Client: The target is a bacteriocin immunity protein from Lactobacillales.

Target sequence: MMESQKAEEMMDQISQAYGDKEIQELPEVQKFLLVNAQLLEKTEACGLVATKICKEIALYAFSHQRSFPKALGELHSQLKHEAMKYDATAMAAILLPVWF

Starting nanobody, numbered sequentially: QVKLQQSGGGLVQPGGSLRLSCAASESIASAVVTGWYRQAPGNQRELVATIFSSGRTYYADSVKGRFTISRDNAKNTVYLQMNNLEPGDTAVYYCNLIRLTTPTDLAEYWGQGTQVTVSS

Predicted structure:
């Protein structure tokens, strides 16, 4: 897949998560999605962006065990492979806790 | 401080069309995302459409294929073209604009609201 096409697909995935009704009520989640959307638009650094988002989602899941949005899990699943390809040493940091 | 001035609402028959405008007092080129929300009486506000600075868009399922969001950076204006309107589209529509003021902080701005009424 061409890098620019990969970046376009990733922007679509981020914008779908941003539009999710549950995520729309979560300012903290909106914020890290928008920060990373801007980074992706400026740089097309798909591996870096996927890694940053997956790490933020994992941190969110750890601190919000009872209220984890389904759409955030979907985004993590969509980005996980690209993140693991980019930074294999960060696998534990980007995995969701087993109880999710 | 960004001010958002909305226009273009009104009364329209089912099947009709309207175009909403949202003019910003400053450049919108730096906005990471702009969008349209709507709120009908007795309901929570819902997202209708967004457009990111890259041009990527999102639409709520209820409006896909009928509504089109666009932006004109030269005119500092965001538009919502609403076609094939239905009574269920009746609501007050709000535009918003979000900027990153620092790498970790957002500034969020809202328009004043514009009534759209779809009635036979």
């Amino acid at each position: 897949m061409m890098e620019s096409q990969k970046a376009e697909e990733m922007m679509d995935q981020i914008s779908q998560a941003y539009g999710d009704k549950e995520i729309q009520e979560l300012p903290e989640v909106q914020k890290f999605l928008l920060v990373n959307a801007q980074l992706l638009e400026k740089t097309e650094a798909c591996g870096l962006v996927a890694t940053k988002i997956c790490k933020e989602i994992a941190l969110y899941a750890f601190s919000h065990q009872r209220s984890f949005p389904k759409a955030l899990g979907e985004l993590h699943s969509q980005l996980k492979h690209e993140a693991m390809k980019y930074d294999a040493t960060a696998m534990a940091a980007i995995l969701l806790p087993v109880w999710f | 401080q960004v001010k958002l001035q909305q226009s273009g609402g009104g009364l329209v028959q089912p099947g009709g069309s309207l175009r909403l405008s949202c003019a910003a007092s400053e450049s919108i080129a730096s906005a990471v995302v702009t969008g349209w929300y709507r709120q009908a009486p007795g309901n929570q506000r819902e997202l209708v459409a967004t457009i990111f600075s890259s041009g990527r868009t999102y639409y709520a399922d209820s409006v896909k294929g009928r509504f089109t969001i666009s932006r004109d950076n030269a005119k500092n204006t965001v538009y919502l073209q609403m076609n094939n309107l239905e009574p269920g589209d009746t609501a007050v529509y709000y535009c918003n604009l979000i900027r990153l003021t620092t790498p970790t902080d957002l500034a969020e701005y809202w328009g004043q609201g514009t009534q759209v009424t779809v009635s036979s």

Consultant: All structures and binding effects here are computed, not measured.

Client: In the first round, is the Y58D variant going to bind the target worse?

Consultant: Yes, it is predicted to be far worse. The binder's Tyr58, in CDR2, lies against the target's Gln16 and Gly19 and hydrogen-bonds to the Gly19 backbone. With aspartate, no reliable binding pose emerges, probably because it lacks the ring's surface and reach. The starting sequence remains the working design.

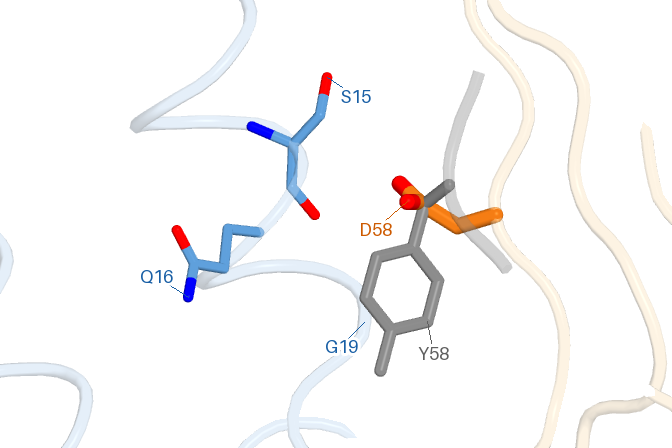
Y58D near the target's Ser15, Gln16 and Gly19, with the old side chain gray, the new one orange and target residues blue. Dashes in these pictures mark polar contacts in a single prediction; the description keeps to bonds found in a majority of the models.

Client: How would D105E change the binder's engagement with the target?

Consultant: Predicted engagement is about the same. Asp105, in the binder's CDR3, forms a salt bridge with the target's Lys31, and the longer glutamate keeps it. With no gain, the mutation isn't carried forward.

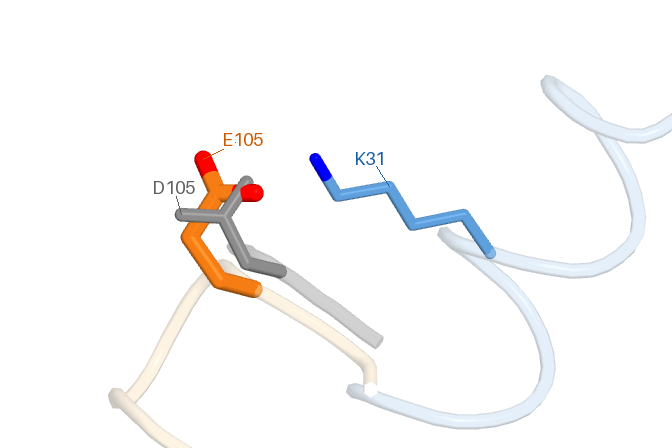
D105E beside the target's Lys31.

Client: Would you keep the F52Y variant or drop it?

Consultant: Drop it; predicted binding suffers badly. The binder's Phe52, in CDR2, nestles among the target's Met11, Ser15, Tyr18, Leu34 and Ala37. Tyrosine adds only a hydroxyl, yet the variant has no convincing placement. This largely hydrophobic pocket may have neither room nor a partner for that group.

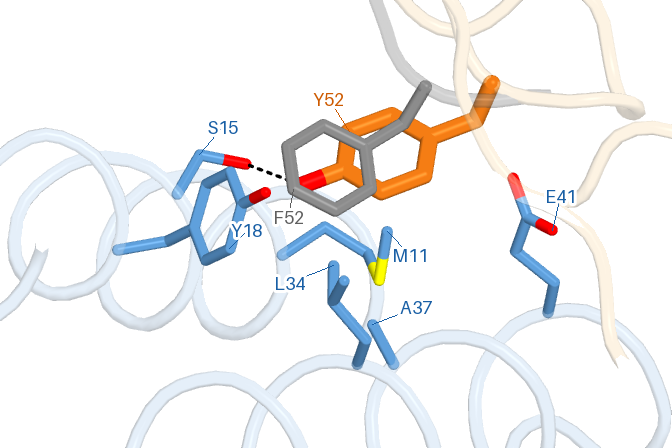
F52Y among the target's Met11, Ser15, Tyr18, Leu34 and Ala37.

Client: Tell me if D105S compromises binding.

Consultant: Yes, predicted binding is compromised, so Asp105 stays. Serine only grazes the target's Lys31, and the salt bridge is gone. Since glutamate is tolerated, the negative charge seems to matter more than the exact length.

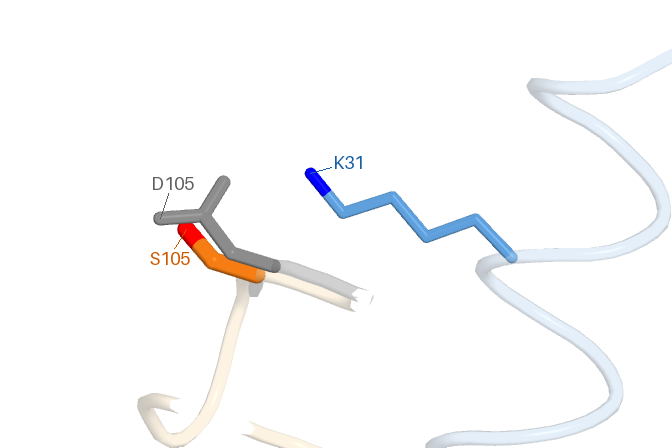
D105S beside the target's Lys31.

Client: Does the I98V variant retain, exceed or fall short of the working design's binding?

Consultant: It falls short in the predictions and is set aside. The binder's Ile98, in CDR3, rests against the target's Leu34. Valine does too, but with one carbon fewer it presumably fills the space less well.

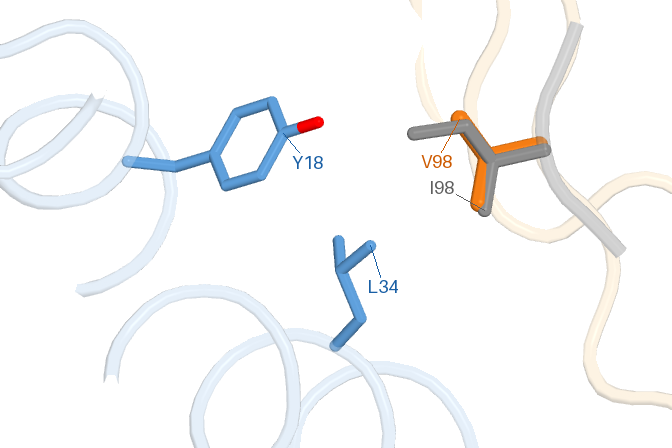
I98V near the target's Tyr18 and Leu34.

Client: Is the F52L variant a stronger binder?

Consultant: No, it is expected to be much weaker, and we keep Phe52. Leucine yields no dependable pose, whereas the ring spans the target's pocket from Met11 to Leu34. Being hydrophobic is apparently not enough; the flat aromatic shape may matter too.

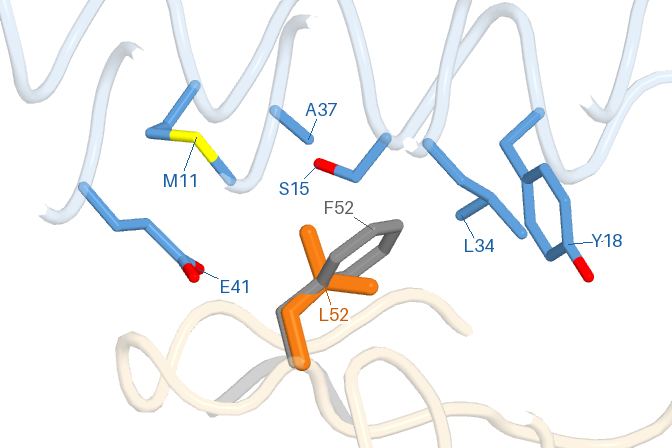
F52L laid onto the earlier design's pose, near the target's Met11, Tyr18 and Leu34.

Client: Is V33F going to bind worse?

Consultant: Yes, the prediction is worse, so Val33 stays. This CDR1 residue of the binder touches the target's Tyr18 and Leu34. With phenylalanine the binder sits differently, and the ring meets Leu34, Val35 and Gln38 instead. It may be too bulky for the original arrangement.

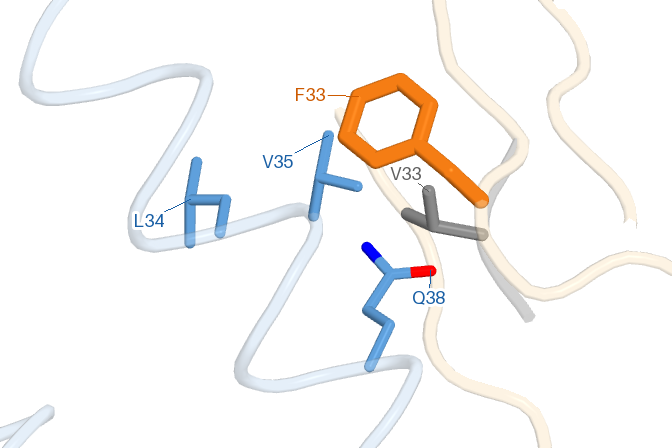
V33F with the target's Leu34, Val35 and Gln38, the old binder laid onto the new pose.

Client: What would V32D do to engagement?

Consultant: It sharply weakens predicted engagement and is discarded. The binder's Val32, also in CDR1, leans on the target's Leu34 and Gln38. The aspartate variant cannot be placed with confidence, plausibly because burying a charge against leucine is costly.

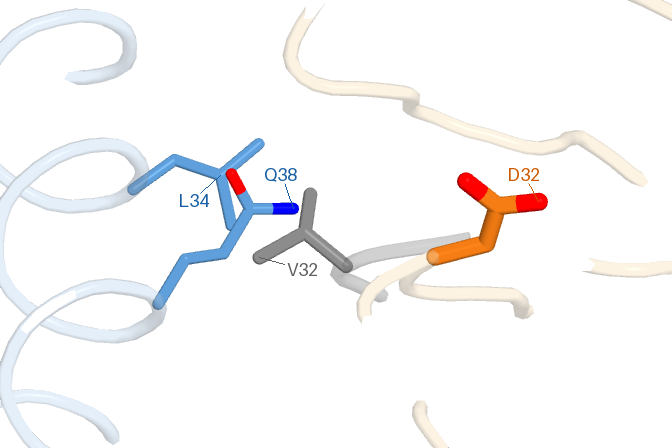
V32D near the target's Leu34 and Gln38.

Client: Would you keep or drop T104W?

Consultant: Drop it; modelled binding suffers severely. Thr104, in the binder's CDR3, hydrogen-bonds through its backbone to the target's Lys31. Tryptophan has the same backbone atoms but gives no trustworthy pose. Its bulk might disturb the loop, though the contacts don't establish that.

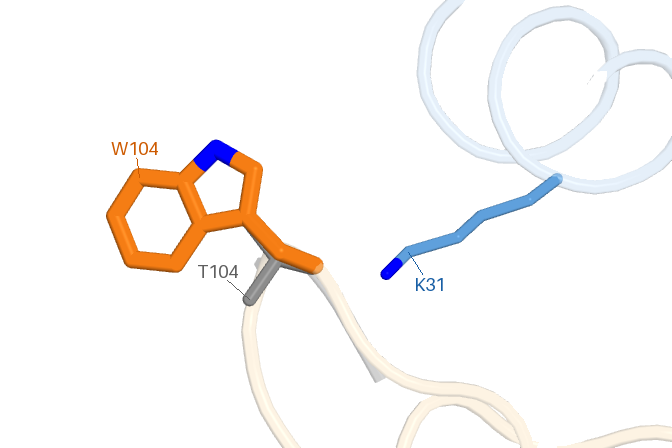
T104W beside the target's Lys31.

Client: Tell me whether F52R compromises binding.

Consultant: Yes, heavily, according to the predictions, so it is left out. No credible pose appears. Arginine would put a flexible, charged chain where the binder's ring meets the target's Met11, Tyr18 and Leu34, probably a poor match for those surfaces.

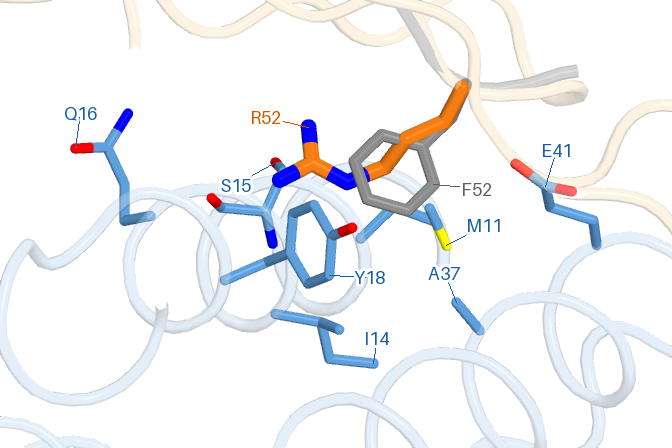
F52R laid onto the earlier design's pose, near the target's Met11, Ile14, Ser15 and Tyr18.

Client: Does F52A match, exceed or fall short of the working design?

Consultant: It falls far short in predicted binding, and Phe52 remains. Again the pose is unresolved. Alanine adds no bulk or charge but would leave the target's pocket mostly empty, which suggests the ring's packing itself contributes.

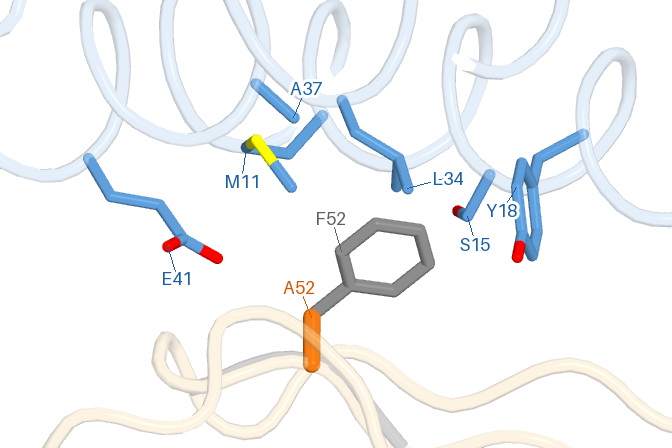
F52A laid onto the earlier design's pose, near the target's Met11, Tyr18 and Leu34.

Client: Is P103V a stronger binder?

Consultant: No, it is predicted to be weaker, so Pro103 stays. Both proline and valine at this CDR3 position only brush the target's Val35, so the contacts don't explain the loss. Proline's rigidity may help shape the binder's loop.

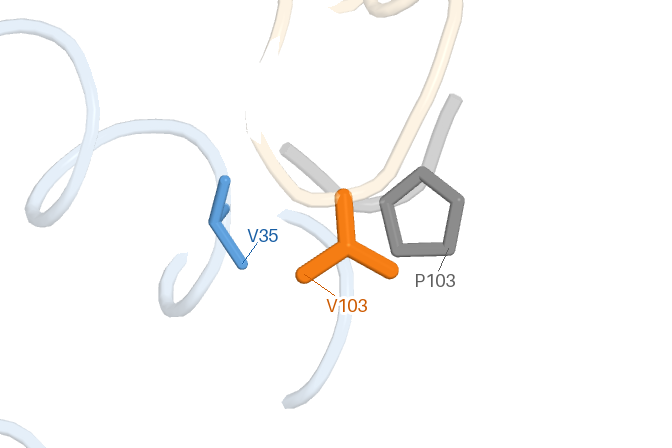
P103V near the target's Val35.

Client: Is the T104D variant going to bind worse?

Consultant: No, about equally in the predictions. Aspartate preserves the backbone hydrogen bond to the target's Lys31, while the binder's neighboring Asp105 loses its salt bridge to that lysine. The added negative charge nearby may offset this. The working design is still the starting sequence.

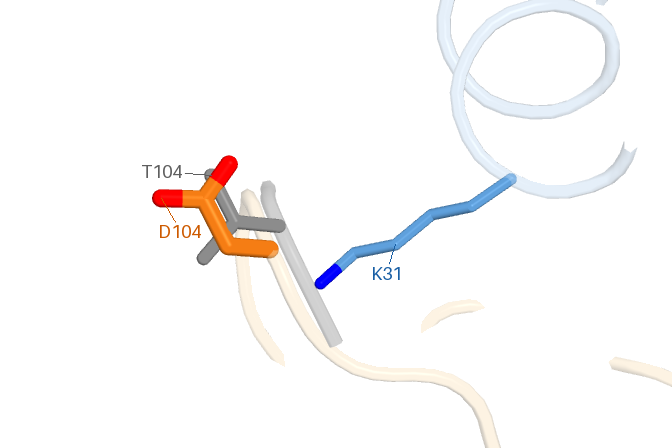
T104D beside the target's Lys31.

Client: How would F52D change engagement?

Consultant: It greatly weakens predicted engagement and isn't kept. The variant finds no reliable pose. Aspartate removes the ring and offers a charge to the target's Met11, Tyr18 and Leu34, so it probably fails on both shape and chemistry.

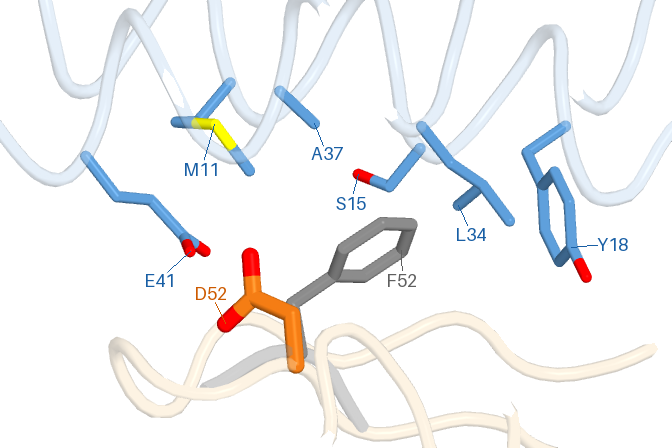
F52D laid onto the earlier design's pose, near the target's Met11, Tyr18 and Leu34.

Client: Would you keep the S53R variant or drop it?

Consultant: Keep it; predicted binding improves. The binder's Ser53, in CDR2, hydrogen-bonds to the target's Glu41. Arginine makes that a salt bridge and also hydrogen-bonds to the target's Gln38. Its reach and positive charge seem to suit this polar patch. This variant becomes the working design.

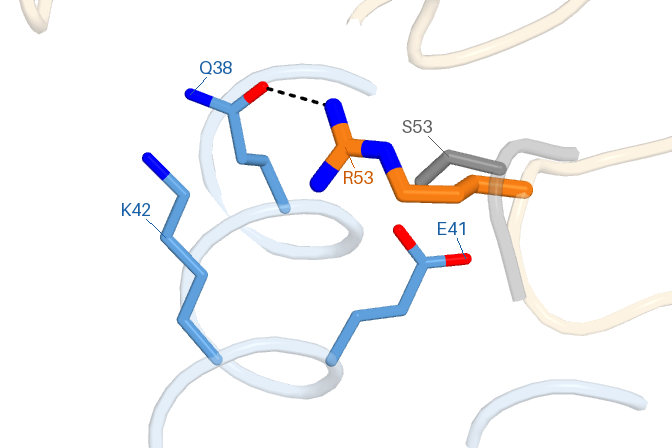
S53R near the target's Gln38, Glu41 and Lys42.

Client: Tell me if adding R56S compromises binding.

Consultant: It doesn't; it strengthens predicted binding and joins the working design. The binder's Arg56, in CDR2, lies against the target's Met11 and Asp12 and forms a salt bridge with Asp12. Serine still touches both and hydrogen-bonds to Asp12 instead. Meanwhile the binder's Ser54 gains contact with Met11 and loses a hydrogen bond to the target's Glu41, though its backbone one remains. Perhaps the smaller residue lets the loop settle better, outweighing the lost salt bridge.

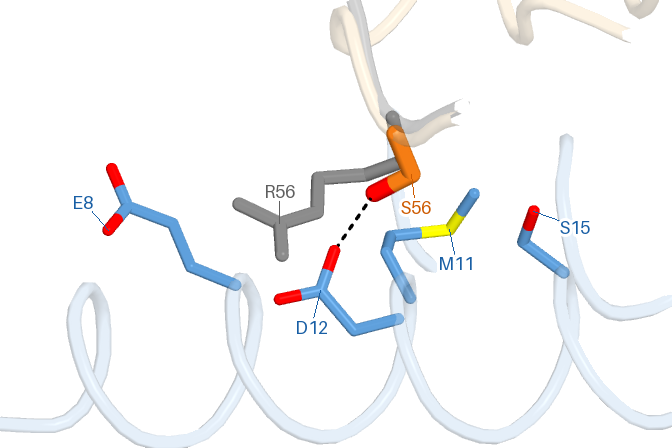
R56S near the target's Glu8, Met11, Asp12 and Ser15.

Client: Which design is best overall?

Consultant: The one carrying S53R and R56S, predicted to bind far better than the start, with a confidently modelled interface.

Final sequence: QVKLQQSGGGLVQPGGSLRLSCAASESIASAVVTGWYRQAPGNQRELVATIFRSGSTYYADSVKGRFTISRDNAKNTVYLQMNNLEPGDTAVYYCNLIRLTTPTDLAEYWGQGTQVTVSS

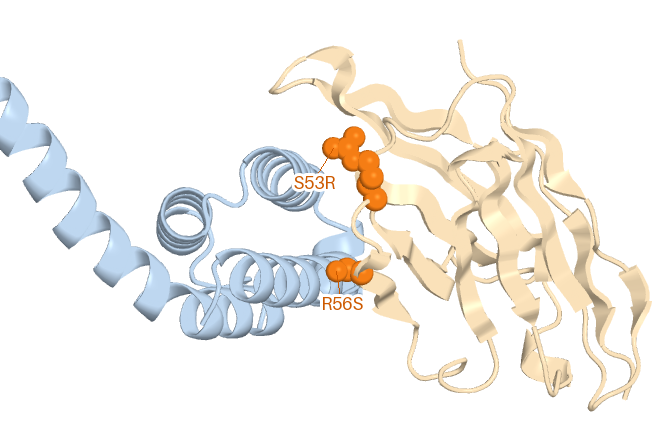
The whole final complex, with the target pale blue, the binder pale orange and side chains that differ from the start as orange spheres.

Client: So what does this target want from a binder?

Consultant: The predictions favor a closely fitted hydrophobic core on its helices. Binder Phe52 fills the pocket around the target's Met11, Tyr18 and Leu34, and every replacement tried fares far worse. Around it, they favor compact valines at binder positions 32 and 33, isoleucine at 98, and Tyr58 over the target's Gln16 and Gly19. The binder's Tyr37, Leu47, Thr50, Leu100 and Leu106 also make contact but are untested.

At the polar edges, they favor binder Arg53 facing the target's Glu41 and, alongside it, a small Ser56 facing Asp12. In the final model, Arg53 keeps its salt bridge but not its bond to Gln38, and the binder's Thr57 backbone hydrogen-bonds to the target's Ser15 and Gln16. In CDR3, they favor Pro103, a modest side chain at 104 and an acid at 105, although the final model lacks that acid's salt bridge to the target's Lys31.

They weigh against aspartate at binder positions 32 and 58, large rings at 33 and 104, and trimming the side chains at 52 or 98.